# Designing a minibinder against Tim13

The target is mitochondrial import inner membrane translocase subunit Tim13 from Aspergillus fumigatus.

Target sequence: MAIWGSSSSNTASSGEADIKTHLMNQVRQEAAVTNARNLIGKVNEHCFEACIPNPGTSLSSAEHTCLSQCMEKYISFWNAVSRGYIARLANERKAYGGGALDASFVQSGESSL

Starting binder sequence: DEEIKFFKDFVKGIDFDRTFSFLENILDFLEKHFSSEESLEIIKELKERLKEHKSKFESLDPDEEEDIEAFLEVHFSNMIMLAEIEELIKNN

The two are predicted to dock like this:
């Protein structure tokens, strides 16, 4: 998000700024698609098999609760594993001069317990 | 055991070729549009690291349990590179 209001109030704020915003959005979307969408898809497949043995026209209250708990469990598990990998790789890259590594970059959800 | 199965399924669901192609294309684009010596040197380093990621990926077998961790390392290394590229664009 831009913190400089002067460029946002200019009608001549250029196509270069628009291109920069577009590129950053593409990078963020690639990360989200590759990491979060695949995670959600696999968690959904696993949890539906575990919680919905006989699919009906609608979900019961118990089925909804089972799905929510199952998804939260595996998303929390993924986040814990991901933090471990990112921390290790970031430590190795600090010897190189550090980076813009941010754990929120790969985090697709958070434990709200 | 259940965790290993989950990560095996996760790794098999990742389109590594799509991410490699995206990284290659955006680095080529930035190299043509950035002119500062500092930015071009960063792009050059990122391109070399991307070649290493691809080489490691090509040596791995998704059905081999021992390789699952290495697949995850390639995946997270690519995600870190995306973050570095975002920072490079921001600091343009």
């Amino acid at each position: 998000m831009a913190i400089w209001g002067s460029s946002s109030s200019n009608t001549a704020s250029s196509g270069e700024a628009d291109i920069k915003t577009h590129l950053m959005n593409q990078v963020r979307q690639e990360a989200a698609v590759t990491n979060a969408r695949n995670l959600i898809g696999k968690v959904n497949e696993h949890c539906f098999e575990a919680c919905i043995p006989n699919p009906g026209t609608s979900l019961s209250s118990a089925e909804h609760t089972c799905l929510s708990q199952c998804m939260e469990k595996y998303i929390s598990f993924w986040n814990a594993v991901s933090r471990g990998y990112i921390a290790r790789l970031a430590n190795e890259r600090k010897a190189y001069g550090g980076g813009a590594l941010d754990a929120s970059f790969v985090q697709s959800g958070e434990s709200s317990l | 055991d259940e965790e290993i199965k989950f990560f095996k399924d996760f790794v098999k669901g990742i389109d590594f070729d799509r991410t490699f192609s995206f990284l290659e294309n955006i680095l080529d684009f930035l190299e043509k549009h950035f002119s500062s010596e500092e930015s071009l040197e960063i792009i050059k380093e990122l391109k070399e690291r991307l070649k290493e990621h691809k080489s490691k990926f090509e040596s791995l077998d998704p059905d081999e349990e021992e390789d699952i961790e290495a697949f995850l390392e390639v995946h997270f290394s690519n995600m870190i590179m995306l973050a570095e590229i975002e920072e490079l664009i921001k600091n343009n």

All structures and binding outcomes here are computational predictions, and none has been measured.

## Ser77→Lys

What does Ser77→Lys do in the binder's fourth helix?

It is predicted to be neutral, so the starting design remains the parent sequence, the best so far and the basis for the next trial. Serine only grazes target Leu89, while lysine rests against it but brings a positive charge near target Arg93. Packing and repulsion may offset each other.

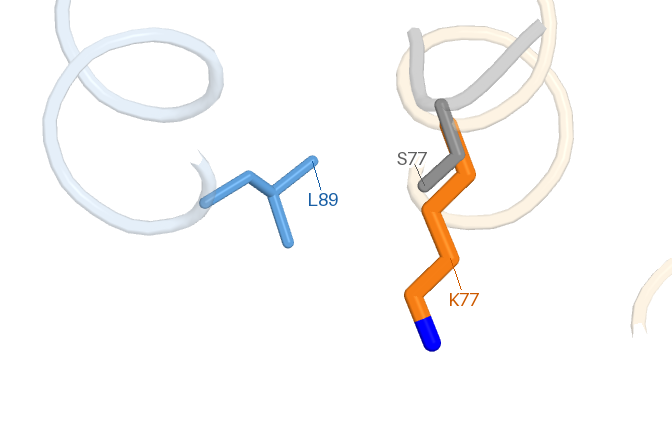
Ser77→Lys beside target Leu89, with the old side chain gray, the new one orange and target residues blue. In every panel, a dashed line is a polar contact in that particular model; the text follows the consensus of the predictions, so the two can differ.

## Ile85→Leu

How does Ile85→Leu fare in the same helix?

It ranks about level with the parent sequence and is not kept. Isoleucine just brushes target Val27, and leucine makes no lasting target contact, so there seems to be little at stake in this change of branching.

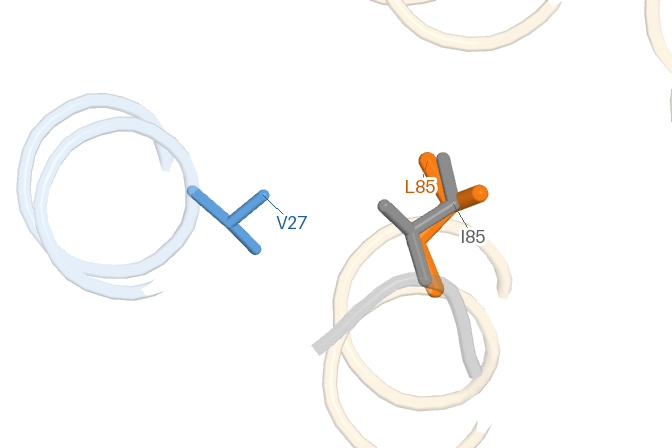
Ile85→Leu near target Val27.

## Glu2→Ile + Glu73→Leu + Glu84→Tyr

What comes of combining Glu2→Ile + Glu73→Leu + Glu84→Tyr?

Together they are predicted to be neutral and are dropped. In helix 1, binder Ile2 gives up contact with target His46 and a hydrogen bond to Tyr74, lying instead against Lys73, Tyr74 and Phe77. In helix 4, salt bridges to target Arg88 and Arg93 disappear. Binder Leu73 meets target Val81 and Tyr85, and binder Tyr84 meets target Leu101, Ser104 and Phe105. The whole binder also shifts, and the individual effects cannot be separated.

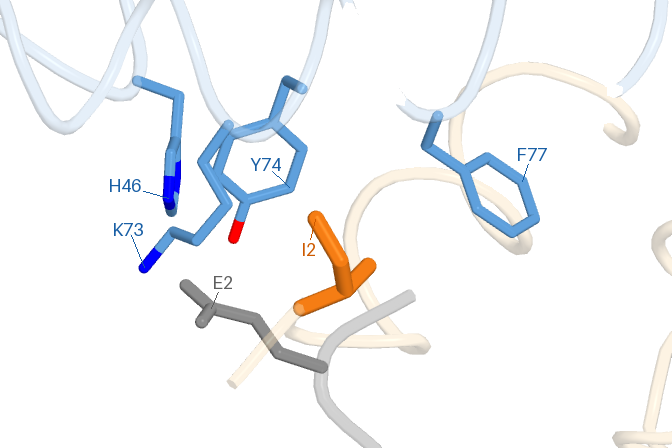
Glu2→Ile with target His46, Lys73, Tyr74 and Phe77.

## Glu86→Tyr

What happens with Glu86→Tyr, toward the end of helix 4?

The modelled interaction gets stronger, and this design becomes the parent sequence. Glutamate lies against target Met24 and Arg28, forming a salt bridge with the latter. Tyrosine loses the bridge but keeps both neighbours and adds target Val27 and Phe105. Covering this largely nonpolar patch with a ring is probably worth more than the charge pair.

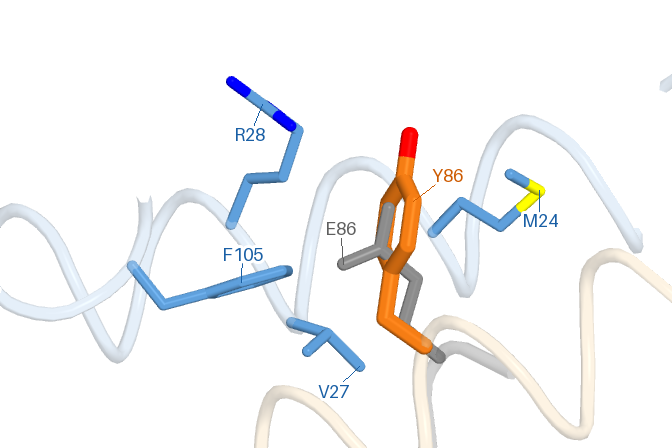
Glu86→Tyr with target Met24, Val27, Arg28 and Phe105.

## His33→Lys

Does His33→Lys in helix 2 change the ranking?

Not appreciably, and the parent sequence stands. Neither side chain holds a steady contact with the target in this comparison, which may be why adding a positive charge matters so little.

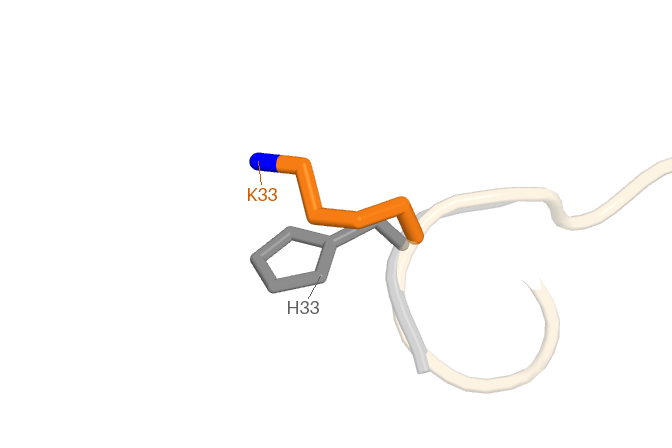
His33→Lys, with no target residue close enough to draw.

## Tyr86→Phe

What is the effect of Tyr86→Phe, which removes the ring's hydroxyl?

The substitution is predicted to be neutral, so tyrosine stays. Phenylalanine covers the same target residues: Met24, Val27, Arg28 and Phe105. This suggests that the earlier gain comes from the aromatic ring, with little help from the hydroxyl.

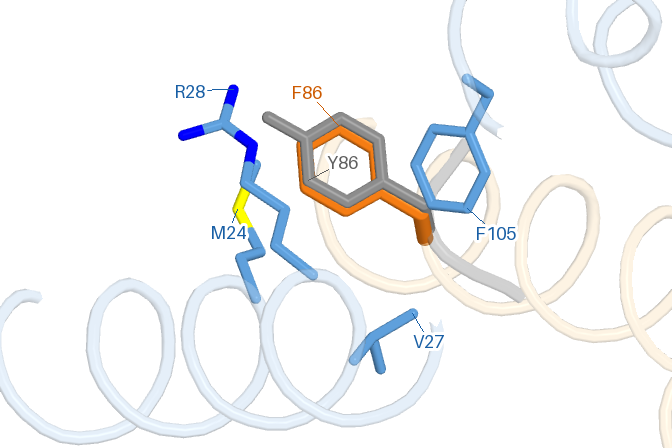
Tyr86→Phe with target Met24, Val27, Arg28 and Phe105.

## Glu73→Ile

Where does Glu73→Ile in helix 4 leave the design?

It scores about the same as the parent sequence and is set aside. Isoleucine preserves the contact with target Tyr85 but cannot form glutamate's salt bridge to target Arg88. Nonpolar character alone appears to offer no net advantage here.

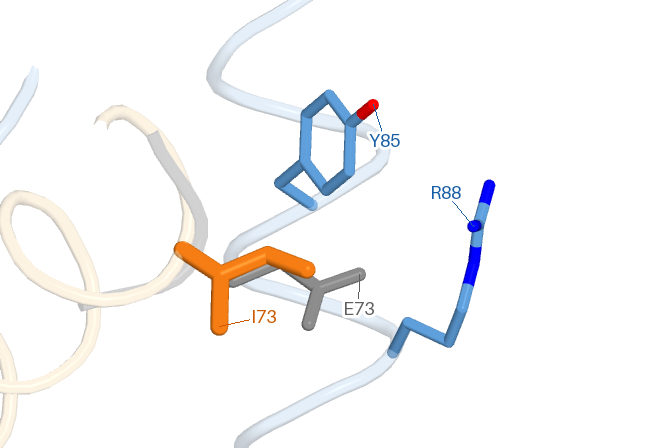
Glu73→Ile beside target Tyr85 and Arg88.

## Met79→Gln

How does the interface respond to Met79→Gln in helix 4?

The modelled interaction is essentially unchanged, and methionine is retained. It sits against target Ala31, Thr34 and Val106, whereas glutamine keeps Ala31 and hydrogen-bonds to target Asn35. The polar bond may make up for lost packing in this parent sequence.

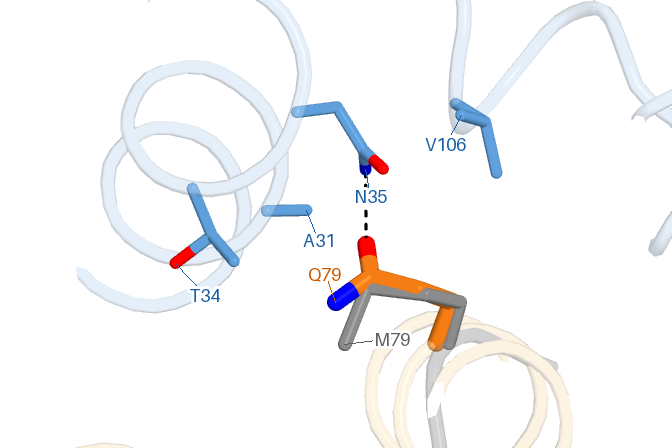
Met79→Gln with target Ala31, Thr34, Asn35 and Val106.

## Glu2→Pro + Lys51→Glu + Ile80→Gly

What follows from Glu2→Pro + Lys51→Glu + Ile80→Gly?

The design ranks slightly higher, and all three substitutions enter the parent sequence. Near the start of helix 1, proline loses glutamate's hydrogen bonds to target His46 and Tyr74. Binder position 51, in helix 3, has no stable target contact before or after. In helix 4, isoleucine's packing against target Ile86, Leu89 and Leu101 gives way to glycine's faint contact with Leu101. These losses do not explain the gain, and no single substitution can be credited.

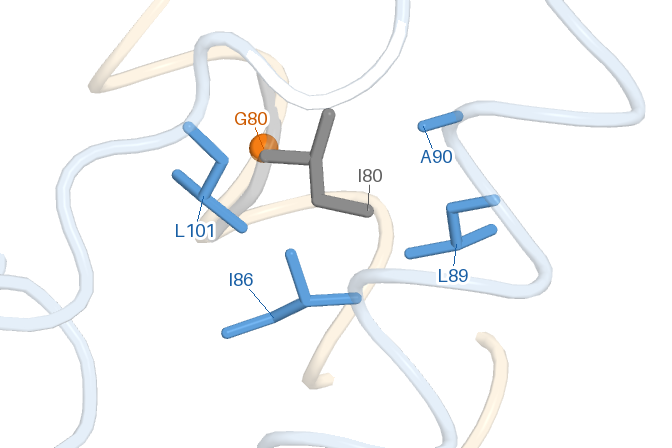
Ile80→Gly with target Ile86, Leu89, Ala90 and Leu101.

## Leu82→Trp

How does Leu82→Trp in helix 4 compare with the parent sequence?

It scores far below it and is discarded. Leucine nestles among target Val27, Glu30, Ala31 and Phe105. With tryptophan, the binder cannot be placed reliably, so its contacts are unknown. The bulky indole may simply not fit.

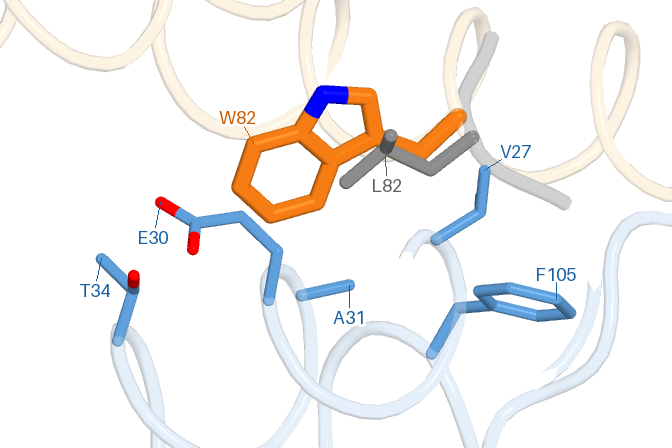
Leu82→Trp with target Val27, Glu30, Ala31, Thr34 and Phe105.

## Ser77→Lys

What does Ser77→Lys do in the current parent sequence?

This time it is predicted to be slightly beneficial and is carried forward. Both serine and lysine only skim target Leu89, so the contacts offer no clear reason. The surroundings have changed since the first trial, including glycine at binder position 80, one helical turn away, and that context may matter.

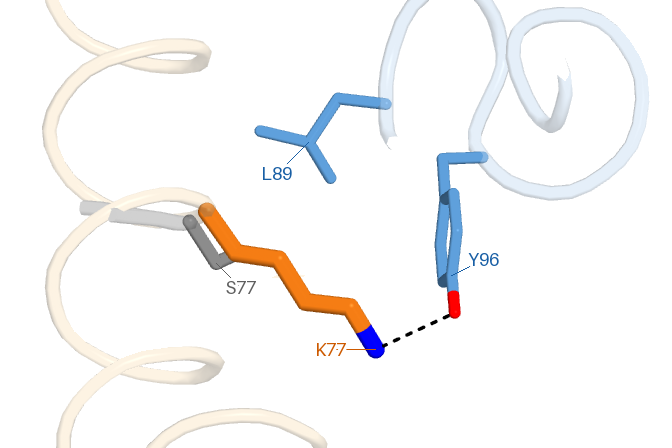
Ser77→Lys near target Leu89 and Tyr96.

## Leu82→Tyr

What is the outcome of Leu82→Tyr?

The modelled interaction gets weaker, so leucine stays. Tyrosine keeps leucine's contacts with target Val27, Glu30 and Ala31 and also reaches Phe105. However, binder Thr19 loses its hydrogen bond to target Glu30, and binder Met79 loses contact with target Ala31. The larger ring may gain its reach by disturbing its neighbours.

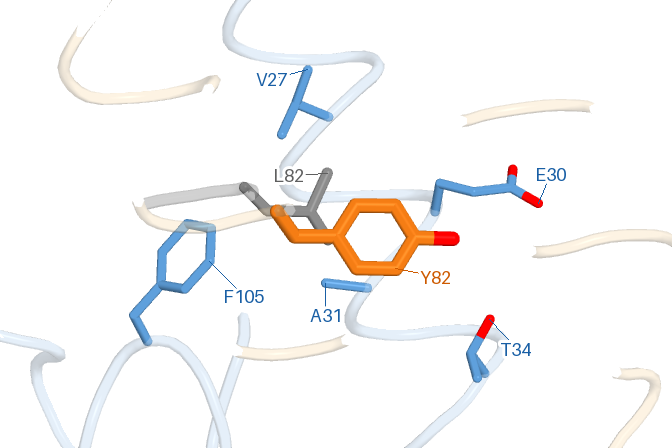
Leu82→Tyr with target Val27, Glu30, Ala31, Thr34 and Phe105.

## Glu73→Met

How does Glu73→Met affect the design?

It ranks higher and becomes the parent sequence. By now glutamate has only marginal contact with target Tyr85 and Arg88, while methionine lies against both and against Leu89. Binder Glu69 also gains contact with target Tyr85 and a salt bridge to Arg88. A long, flexible nonpolar chain may follow this surface better than branched isoleucine or leucine, although those were tried in other parent sequences, and leucine only in combination.

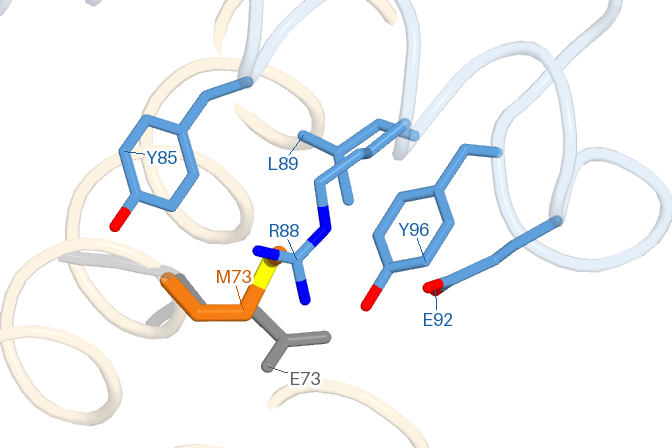
Glu73→Met with target Tyr85, Arg88, Leu89, Glu92 and Tyr96.

## Leu82→Tyr

With binder Met73 in place, what does Leu82→Tyr do?

It is again predicted to be deleterious and is not adopted. Tyrosine adds target Phe105 to leucine's Val27, Glu30 and Ala31 contacts, and binder Thr19 once more loses its hydrogen bond to target Glu30. The repeat supports the idea that a ring crowds this site.

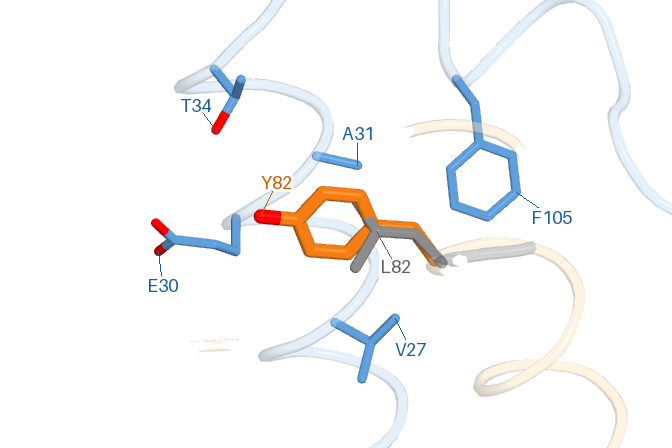
Leu82→Tyr among target Val27, Glu30, Ala31, Thr34 and Phe105.

## Met79→Gln

How does Met79→Gln fare in this parent sequence?

It now ranks lower, and methionine remains. Glutamine keeps target Ala31 and Val106 and trades Thr34 for a hydrogen bond to Asn35. Elsewhere, binder Glu3, Phe7 and His33 lose contact with target Phe77, Val81 and Trp4, respectively. A similar local trade was neutral earlier, so its cost seems to depend on the rest of the interface.

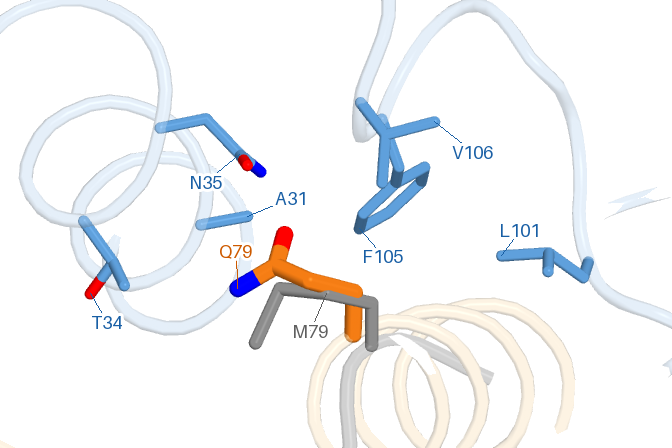
Met79→Gln with target Ala31, Thr34, Asn35, Leu101, Phe105 and Val106.

## Phe7→Val + Phe29→Leu + Met79→His

What is the joint effect of Phe7→Val + Phe29→Leu + Met79→His?

The set is predicted to be neutral, leaving the parent sequence unchanged. In helix 1, valine keeps target Phe77 but loses Trp78 and Val81. In helix 2, leucine meets target Trp4 in place of Ile19 and Leu23. In helix 4, histidine loses target Val106, touches Ala31 and Asn35, and hydrogen-bonds to Thr34. Gains may balance losses, so none of these is shown to be neutral alone.

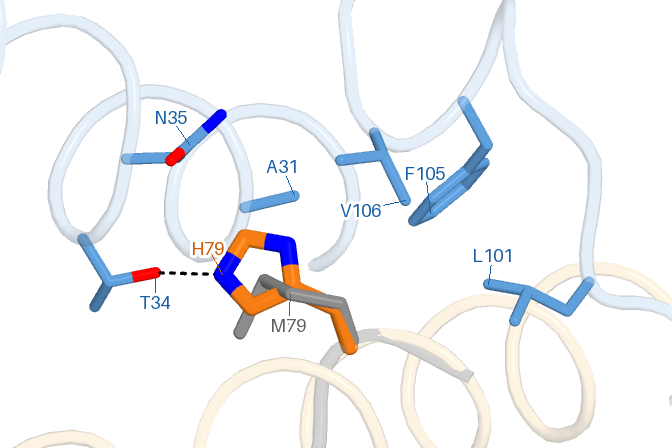
Met79→His with target Ala31, Thr34, Asn35, Leu101, Phe105 and Val106.

## Leu82→Val

What happens when Leu82→Val shortens the side chain?

The modelled interaction gets much weaker, and leucine is kept. Valine holds target Val27 and picks up Phe105 but loses Glu30 and Ala31. The hydrogen bond from binder Thr19 to target Glu30 also disappears. Valine is probably too short for the site, and its branching near the backbone is less suited to a helix.

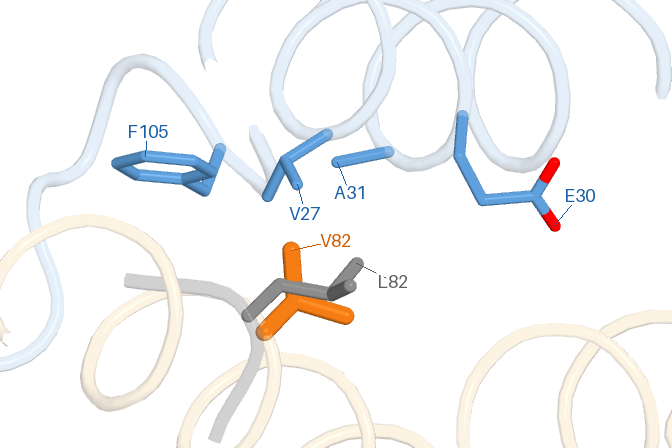
Leu82→Val with target Val27, Glu30, Ala31 and Phe105.

## The resulting design

Which design ranks highest overall?

It carries Glu2→Pro + Lys51→Glu + Glu73→Met + Ser77→Lys + Ile80→Gly + Glu86→Tyr. It scores far above the starting design, and its interface is predicted with moderate confidence.

Final binder sequence: DPEIKFFKDFVKGIDFDRTFSFLENILDFLEKHFSSEESLEIIKELKERLEEHKSKFESLDPDEEEDIEAFLMVHFKNMGMLAEIYELIKNN

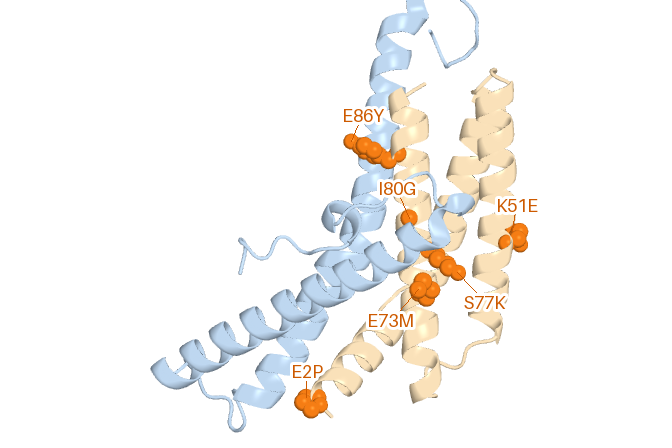
The final complex, with the target pale blue, the binder pale orange and side chains that differ from the start as orange spheres.

What does this target want from a binder?

The predictions favor well-fitted, largely nonpolar side chains along binder helix 4. Position 86 suits an aromatic ring, tyrosine or phenylalanine, over target Met24, Val27, Arg28 and Phe105. Position 82 suits leucine against target Val27, Glu30 and Ala31. Methionine is favored at 73, along target Tyr85, Arg88 and Leu89, and is a safer choice than glutamine at 79. Lysine at 77 offers a slight, context-dependent benefit.

Binder Phe6, Phe7 and Phe10 extend the modelled interface over target Leu39, Tyr74, Phe77 and Trp78, while binder Arg18 and Thr19 make polar bonds to target Glu30, though no trial isolates their contributions.

Above all, the predictions argue against resizing binder Leu82, where tryptophan, tyrosine and valine all rank lower. They also caution against judging a substitution by its new contacts alone, or assuming that its effect carries over to another parent sequence.